Editing a nanobody against a GyrI-like protein

The target was a GyrI-like small molecule binding domain-containing protein from Bacillota, possibly a single domain of a longer chain. The site spanned a helix, neighboring strands and nearby loops, with hydrophobic side chains lying among charged ones.

Target sequence: MYFRYHVNYDSPKTGQPVGLFVAVWHLVGKCLTEEETQEYWKNRKYFEEALPIPPFYSDGNTIGAVTWFKNNDKTSKLVNKLEFYFRMLKKYNVSVEVTETDSPGKIIYEDDYQVGVVASDIEK

Starting nanobody (VHH): QVQLVESGGGLVQAGGSLRLSCTASGYAFHLLTMAWYRQAPGKERELVAAIKLLVDTDYADSVKGRFTISRDNTKNTVSLQMDSLKPEDTAVYYCNAIRSRSLNGPPKEFWGQGTQVTVSS

The predicted pose of the binder on its target:
Amino acid sequence: MYFRYHVNYDSPKTGQPVGLFVAVWHLVGKCLTEEETQEYWKNRKYFEEALPIPPFYSDGNTIGAVTWFKNNDKTSKLVNKLEFYFRMLKKYNVSVEVTETDSPGKIIYEDDYQVGVVASDIEK
Amino acid sequence: QVQLVESGGGLVQAGGSLRLSCTASGYAFHLLTMAWYRQAPGKERELVAAIKLLVDTDYADSVKGRFTISRDNTKNTVSLQMDSLKPEDTAVYYCNAIRSRSLNGPPKEFWGQGTQVTVSS
């Protein structure tokens, strides 16, 4: 079973709802105060050290992959560190959902925390 | 199967405080939307407070400013801090959980057994 935190607007790159991290990044330089922006960079640094960075981000995600968390002890602990992201989206009136599935798409990347998938038009 | 166990109910004088706690098991807790409902004798069950994710809270108008819902995903608990209690708050309080949105099927809802809160005047 996999899960994903996302907003209700789509990425033109993936055709899927924008994920939690990217949704908050969209607020940087637009809505966030100076203090909130400083807190954003602290949280970003934390997660860049705590989560492996899928290789498809090195070229700006040209393949349009979407990440889903695995449901395990590592990710359960990590979710408690997401408070800042949920707080910013709530403050700036961006709706956030969590979705679960056993079939997130065609897996092209996997680590202990997550899978990276591409949109599949072929239901397997 | 999600199991919900409430605690912390009891008898308290008006103006007092109580803290309810609910422990969830049998599912990934961070994927549950947690809520407290209450039901007074002869009344319909009503929402008191809900918490989605860590910070997305919602409260009944009658309890705003007096009650605070919170959750701890490391302990699989949701809590309701009830301050400035009134006799009108007397009810059985129920823990509620709704599974997150699923691509594989409809949402499912789960209820605890309830805990009595009685506020004497």
């Amino acid at each position: 079973m996999y899960f994903r935190y996302h907003v209700n607007y789509d990425s033109p790159k993936t055709g899927q709802p924008v994920g939690l991290f990217v949704a908050v990044w969209h607020l940087v330089g637009k809505c966030l105060t100076e203090e909130e922006t400083q807190e954003y960079w602290k949280n970003r640094k934390y997660f860049e050290e705590a989560l492996p960075i899928p290789p498809f981000y090195s070229d700006g995600n040209t393949i349009g992959a979407v990440t889903w968390f695995k449901n395990n002890d590592k990710t359960s602990k990590l979710v408690n560190k997401l408070e800042f992201y949920f707080r910013m989206l709530k403050k700036y009136n961006v709706s956030v959902e969590v979705t679960e599935t056993d079939s997130p798409g065609k897996i092209i990347y996997e680590d202990d925390y997550q899978v990276g998938v591409v949109a599949s038009d072929i239901e397997k | 199967q999600v199991q919900l166990v409430e605690s912390g109910g009891g008898l308290v004088q008006a103006g007092g405080s109580l803290r309810l706690s609910c422990t969830a098991s049998g599912y990934a807790f961070h994927l549950l939307t947690m809520a407290w409902y209450r039901q007074a004798p002869g009344k319909e069950r009503e929402l008191v407070a809900a918490i989605k994710l860590l910070v997305d809270t919602d409260y009944a108008d009658s309890v705003k400013g007096r009650f605070t819902i919170s959750r701890d995903n490391t302990k699989n608990t949701v809590s309701l801090q009830m301050d400035s209690l009134k006799p009108e708050d007397t009810a059985v309080y129920y823990c509620n959980a709704i599974r997150s949105r699923s691509l594989n099927g409809p949402p499912k809802e789960f209820w605890g057994q309830g805990t009595q809160v009685t506020v004497s005047s």

Numbering runs sequentially along each chain, with no antibody scheme applied. Every structure, and every gain, loss or tie in binding, was a computed estimate rather than a measurement.

In the starting model, the binder's CDR1 lay against target Met1, Phe3, Ser76 and Val79. CDR2 covered target Tyr5, Phe86, Val96 and Val98 and reached Glu83 and Lys90 on the helix, while CDR3 ran along the strand carrying target Glu100. Each variant was made from the best design so far, the incumbent, and compared with it.

The first variant, Asn104Asp in CDR3, came out as likely on par with the incumbent in predicted binding. The asparagine had only grazed target Thr101 and Asp102, and the aspartate grazed Thr101 alone. Binder Arg101 also stopped packing against target Thr99. The added negative charge found no partner on this acidic stretch, and the edit was not kept.

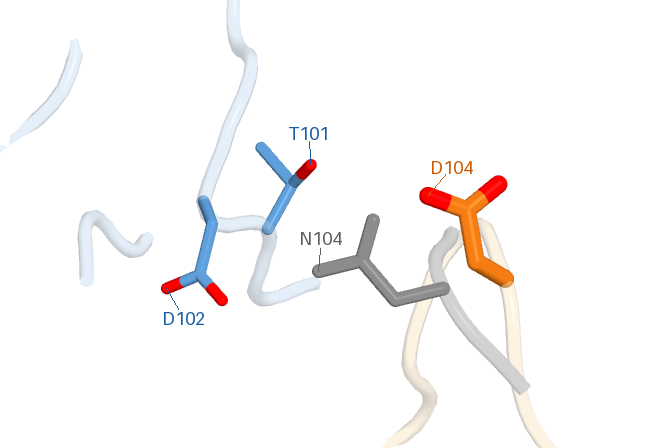
Asn104Asp beside target Thr101 and Asp102, with the old side chain in gray, the new one in orange and target residues in blue. In every panel, a dashed line is a polar contact in that particular model; the text counts only contacts that most of the models share.

Asp56Ile in CDR2, together with Ile98Leu in CDR3, strengthened predicted binding. Asp56 had packed against target Lys90 and formed a salt bridge with it; isoleucine kept only the packing. Position 98 made no steady target contact with either side chain, while binder Leu31 gained contact with target Val98. A hydrophobic group against the lysine's aliphatic stem may have been worth more than an exposed ion pair, but neither edit was tested alone. Both passed into the new incumbent.

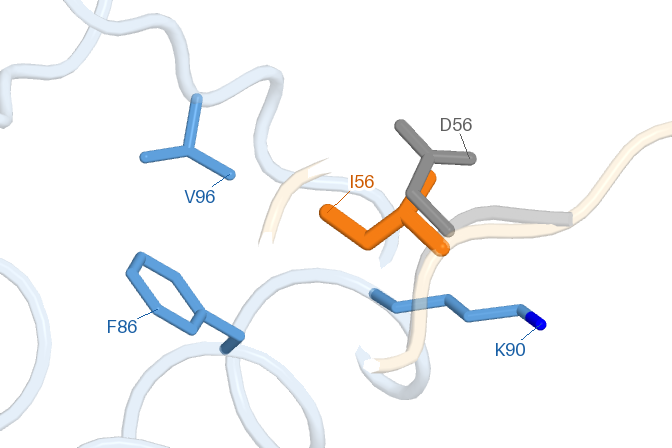
Asp56Ile with target Phe86, Lys90 and Val96.

With Leu54Pro in CDR2 and Ser102Gly in CDR3, the binder's modelled hold on the target loosened greatly. Leu54 had rested on the target helix at Asn80, Leu82, Glu83 and Phe86, and Ser102 against target Glu100. The variant could not be placed reliably, so there were no new contacts to read. Proline restricts a backbone and glycine frees it, and either might have disturbed its loop. Both edits were dropped.

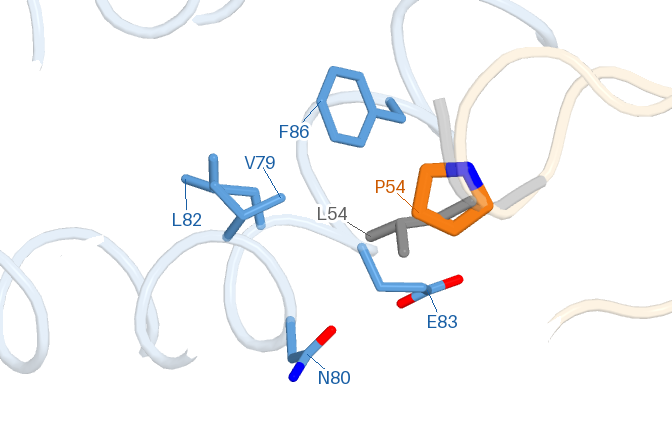
Leu54Pro with target Val79, Asn80, Leu82, Glu83 and Phe86.

Arg99Tyr and Asn104Tyr, both in CDR3, lost to the incumbent by a wide margin in predicted binding. In the incumbent, Arg99 formed a salt bridge with target Glu100, and Asn104 now packed against and hydrogen-bonded to target Thr101 and Asp102. No trustworthy arrangement emerged for the variant. Bulky rings may have fitted this polar edge poorly, though the two effects could not be separated. Neither edit was retained.

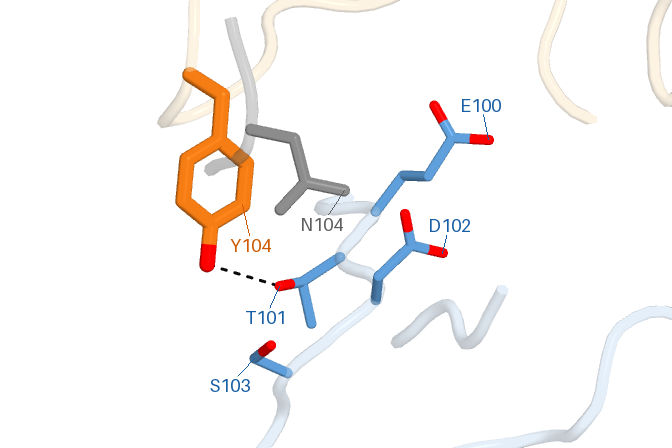
Asn104Tyr with target Glu100, Thr101, Asp102 and Ser103.

When the binder carried Ile56Val in CDR2, its predicted affinity fell. Valine still packed against target Lys90, as isoleucine had, but binder Leu31 lost its contact with target Val98. Since valine is one carbon shorter, the result suggested that reach mattered here as well as hydrophobicity. Ile56 stayed.

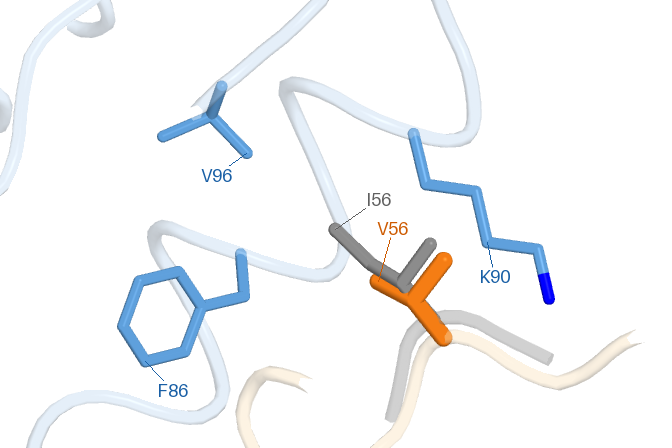
Ile56Val with target Phe86, Lys90 and Val96.

The variant combining Leu53Asn in CDR2 with Ser100Ala in CDR3 was computed to bind far more loosely than the incumbent. Leu53 had nestled among target Tyr5, Phe86, Val96 and Val98, whereas asparagine reached only Phe86. Ser100 had packed on target Val98 and hydrogen-bonded to Glu100, and alanine merely brushed them. Binder Leu31, Leu54 and Val55 lost contacts with target Val98, Phe86 and Glu83, respectively. A polar amide in a hydrophobic patch was a plausible cause, although the pairing left that unproven. The variant was discarded.

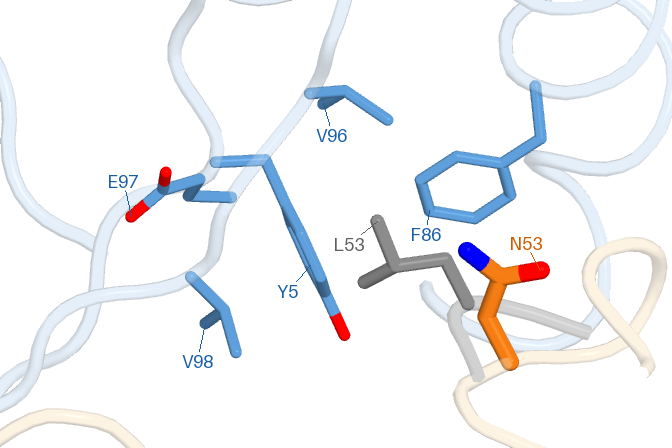
Leu53Asn with target Tyr5, Phe86, Val96, Glu97 and Val98.

His30Leu and Leu31Phe, neighbors in CDR1, sharply weakened predicted binding. Leucine at 30 kept the histidine's contacts with target Phe3 and Ser76 but missed Val79. Phenylalanine at 31 stayed on target Met1 and Phe3, but left Val98 for Asn71 and Glu100. Target Glu100 lost its salt bridge to binder Arg99 and its hydrogen bond to Ser100, gaining one to Ser102. The larger ring may have displaced the surrounding packing, though His30Leu could also have contributed. Neither edit was kept.

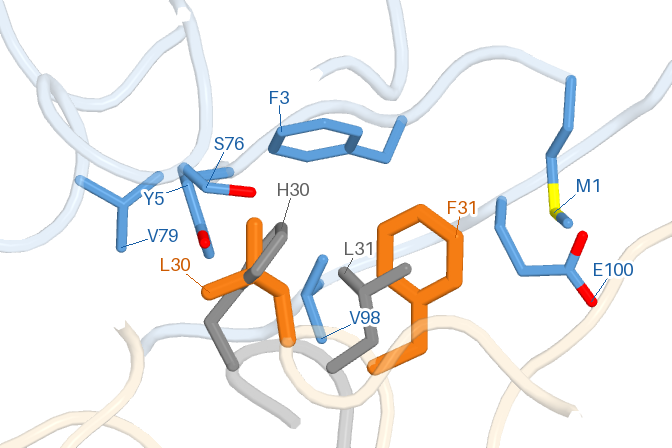
His30Leu and Leu31Phe with target Met1, Phe3, Tyr5, Ser76, Val79, Val98 and Glu100.

With Gly105Arg in CDR3, the binder's modelled grip tightened. Glycine had made no steady contact, while arginine formed salt bridges with target Glu100 and Asp102. Binder Arg99 and Ser100 gave up their polar links to Glu100, and Ser102 gained a hydrogen bond to it. A long, positive side chain able to span both carboxylates apparently more than repaid those losses. This variant became the incumbent.

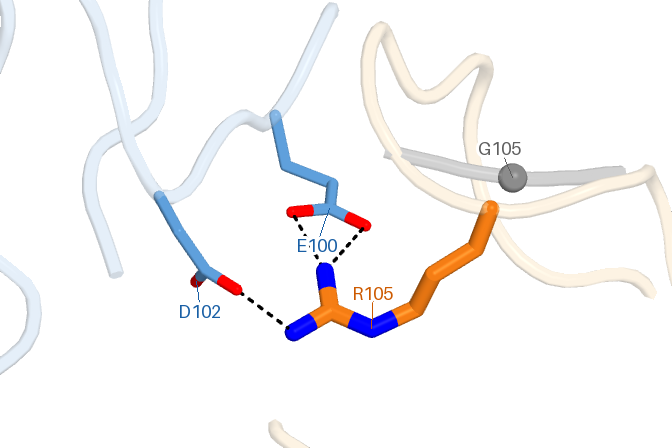
Gly105Arg with target Glu100 and Asp102.

Lys52Asn in CDR2 left a large predicted advantage with the incumbent. Lys52 only skimmed target Val96 in the incumbent, yet the asparagine variant had no dependable bound pose, a result that so light a contact did not explain. In the starting model the lysine had hydrogen-bonded to the Val96 backbone and paired with target Glu97, so its length or charge may still have mattered. Lys52 remained.

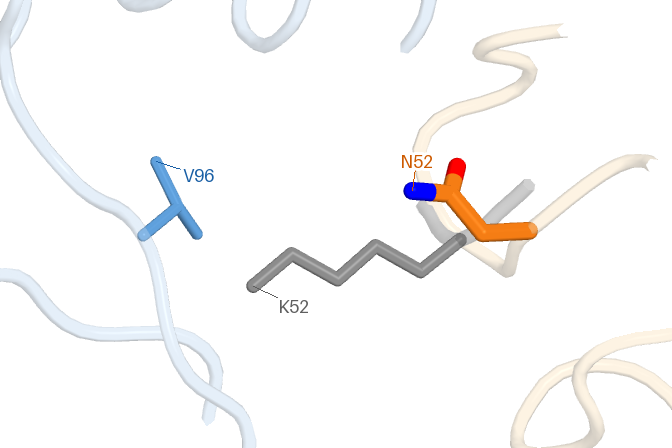
Lys52Asn with target Val96.

When the binder carried Arg101Lys in CDR3, its predicted affinity held about steady. Lysine traded the arginine's packing on target Thr99 for a salt bridge with Glu97, and the backbone hydrogen bond to target Glu100 persisted. That bond does not directly involve the side chain, which may be why either basic residue served. The incumbent was unchanged.

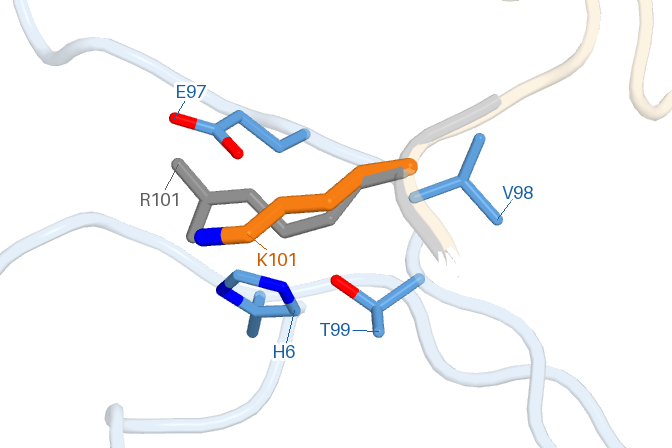
Arg101Lys with target His6, Glu97, Val98 and Thr99.

The Leu53Pro variant, in CDR2, was predicted to be a far looser binder than the incumbent. Where leucine had contacted target Tyr5, Phe86, Val96 and Val98, proline retained only Val98. Binder Leu54 shifted onto Tyr5 and Val96 and away from target Asn80 and Glu83, and Val55 also lost Glu83. The loop seemed to cover the vacated patch at the cost of its seat on the helix. The edit was dropped.

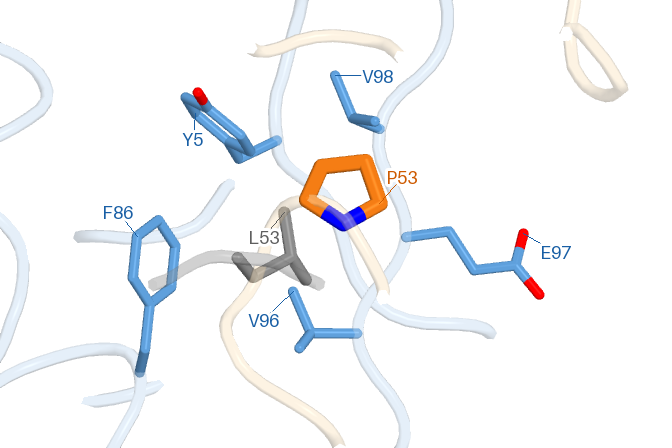
Leu53Pro with target Tyr5, Phe86, Val96, Glu97 and Val98.

Ser100Ala and Arg101Lys, combined in CDR3, strengthened computed binding. Ser100, by now without its hydrogen bond, had simply packed against target Val98, and alanine did the same. Lys101 kept the backbone bond to target Glu100 without the arginine's Thr99 contact. The contacts showed no obvious gain. Because Arg101Lys alone had been neutral, the benefit probably came from alanine or from the combination, perhaps by removing an unpaired hydroxyl beside a hydrophobic residue. This also made Leu53Asn the likelier cause of the earlier loss with Ser100Ala, although the background had differed. Both edits were carried forward.

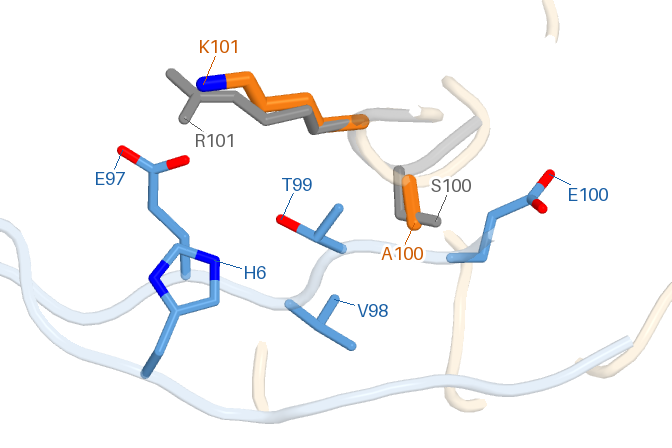
Ser100Ala and Arg101Lys with target His6, Glu97, Val98, Thr99 and Glu100.

With Thr57Val in CDR2, the binder's predicted hold stayed much the same. Threonine and valine are similar in shape, and each made only glancing contact with target Lys90. Replacing a hydroxyl with a methyl at the rim of the interface seemed to matter little, and Thr57 stayed.

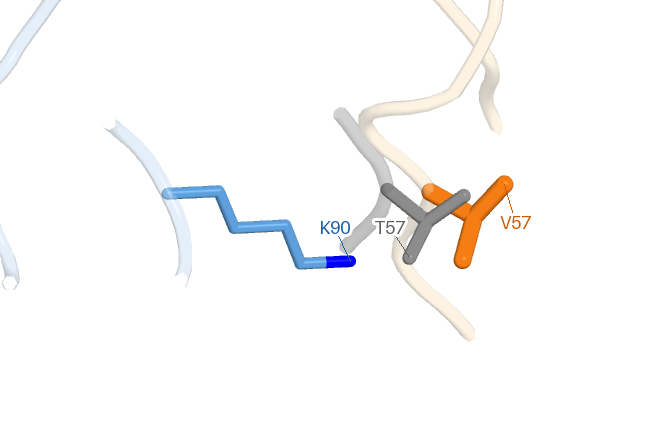
Thr57Val with target Lys90.

Leu31Gly in CDR1 fell far behind the incumbent in modelled binding. Leucine had packed against target Met1, Phe3 and Val98, whereas glycine scarcely reached Val98. Binder Asp72 and the Asn73 backbone took over the Asn73 side chain's hydrogen bonding to target Asn80. Binder Ala100 gained packing on target Glu100 as Ser102 lost it, and Asn104 lost its hydrogen bond to target Thr101. Removing the side chain probably left a hydrophobic gap that these shifts could not offset. Leu31 was retained.

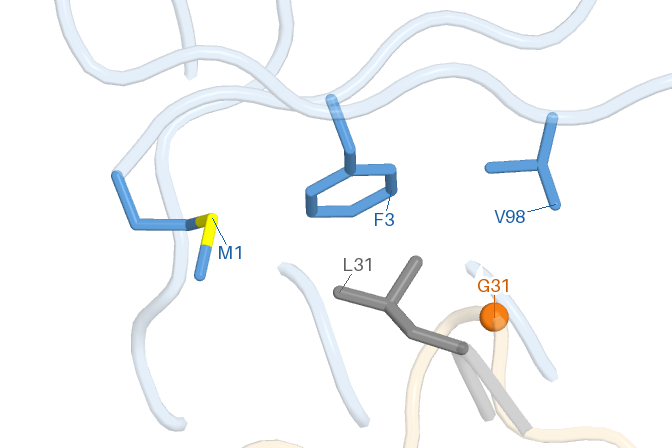
Leu31Gly with target Met1, Phe3 and Val98.

When the binder carried Leu31Phe in CDR1 and Val55Ala in CDR2, its predicted affinity dropped steeply. Leu31 had covered target Met1, Phe3 and Val98, and Val55 had lain along the helix at Glu83, Phe86 and Arg87. The variant yielded no credible pose. Both variants containing Phe31 had now fared badly, consistent with a ring being too large there, but each had a second edit, and alanine may have covered too little of the helix. The incumbent stood.

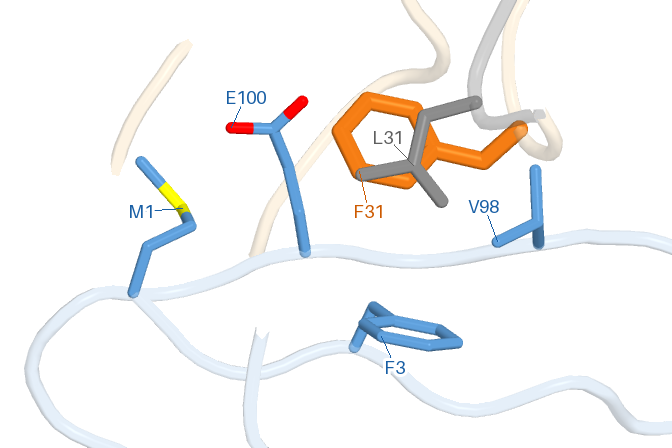
Leu31Phe with target Met1, Phe3, Val98 and Glu100.

The variant with Leu53Tyr in CDR2 and Ala100Val in CDR3 was expected to bind much more loosely than the incumbent. Tyrosine kept the leucine's contacts with target Tyr5, Phe86, Val96, Glu97 and Val98 and added a hydrogen bond to the Val98 backbone. Valine packed on Val98 as alanine had. However, binder Lys101 lost its backbone bond to target Glu100, Leu103 left target Trp68, and Asn104 lost its hydrogen bond to target Thr101. Extra bulk around Val98, from either edit or both, may have pushed CDR3 off the strand. Neither edit was kept.

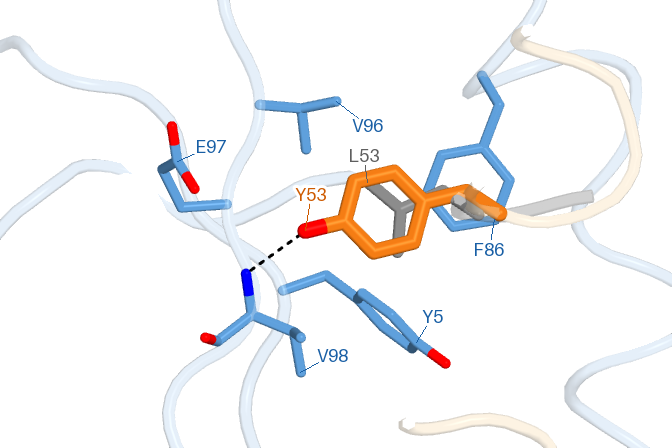
Leu53Tyr with target Tyr5, Phe86, Val96, Glu97 and Val98.

The best design overall carried Asp56Ile, Ile98Leu, Ser100Ala, Arg101Lys and Gly105Arg. It was predicted to bind far better than the starting nanobody, and its interface was modelled with confidence.

Final nanobody: QVQLVESGGGLVQAGGSLRLSCTASGYAFHLLTMAWYRQAPGKERELVAAIKLLVITDYADSVKGRFTISRDNTKNTVSLQMDSLKPEDTAVYYCNALRAKSLNRPPKEFWGQGTQVTVSS

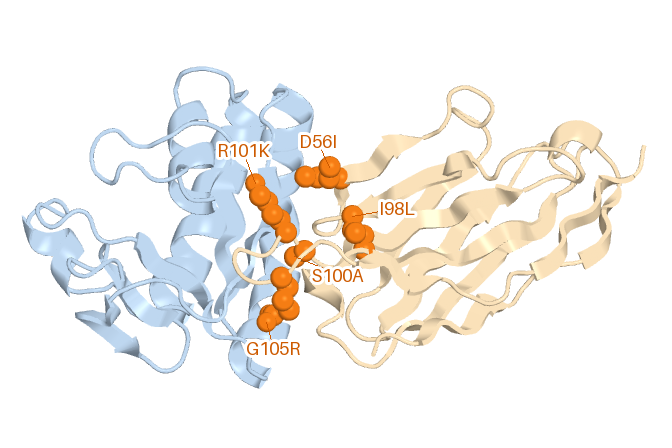
The whole final complex, with the target in pale blue, the binder in pale orange and side chains that differ from the start as orange spheres.

For this target, the predictions favored closely fitted aliphatic side chains over the hydrophobic surface. Binder Leu53 covered target Tyr5, Phe86, Val96 and Val98, and Leu31 covered Met1, Phe3 and Val98, with His30 alongside on Phe3 and Val79. Leu54, Val55 and Ile56 lined the target helix, where isoleucine at 56 did better than valine. Small Ala100 suited the space beside target Val98.

At the polar edge, the predictions favored a long, positive side chain at binder 105 facing target Glu100 and Asp102, and lysine at 52 near the Val96 backbone. They also favored keeping CDR3 on the strand, with the backbones of binder 101 and 103 bonded to target Glu100, Leu103 against Trp68, and Ser102 and Asn104 supplying hydrogen bonds. Modest changes at binder 57, 101 and 104 made little difference. The edits to avoid on single-edit evidence were proline at 53, glycine at 31 and asparagine at 52. Paired edits gave less certain warnings against aromatic rings at 31, 53, 99 and 104, asparagine at 53, proline at 54 and extra bulk at 100.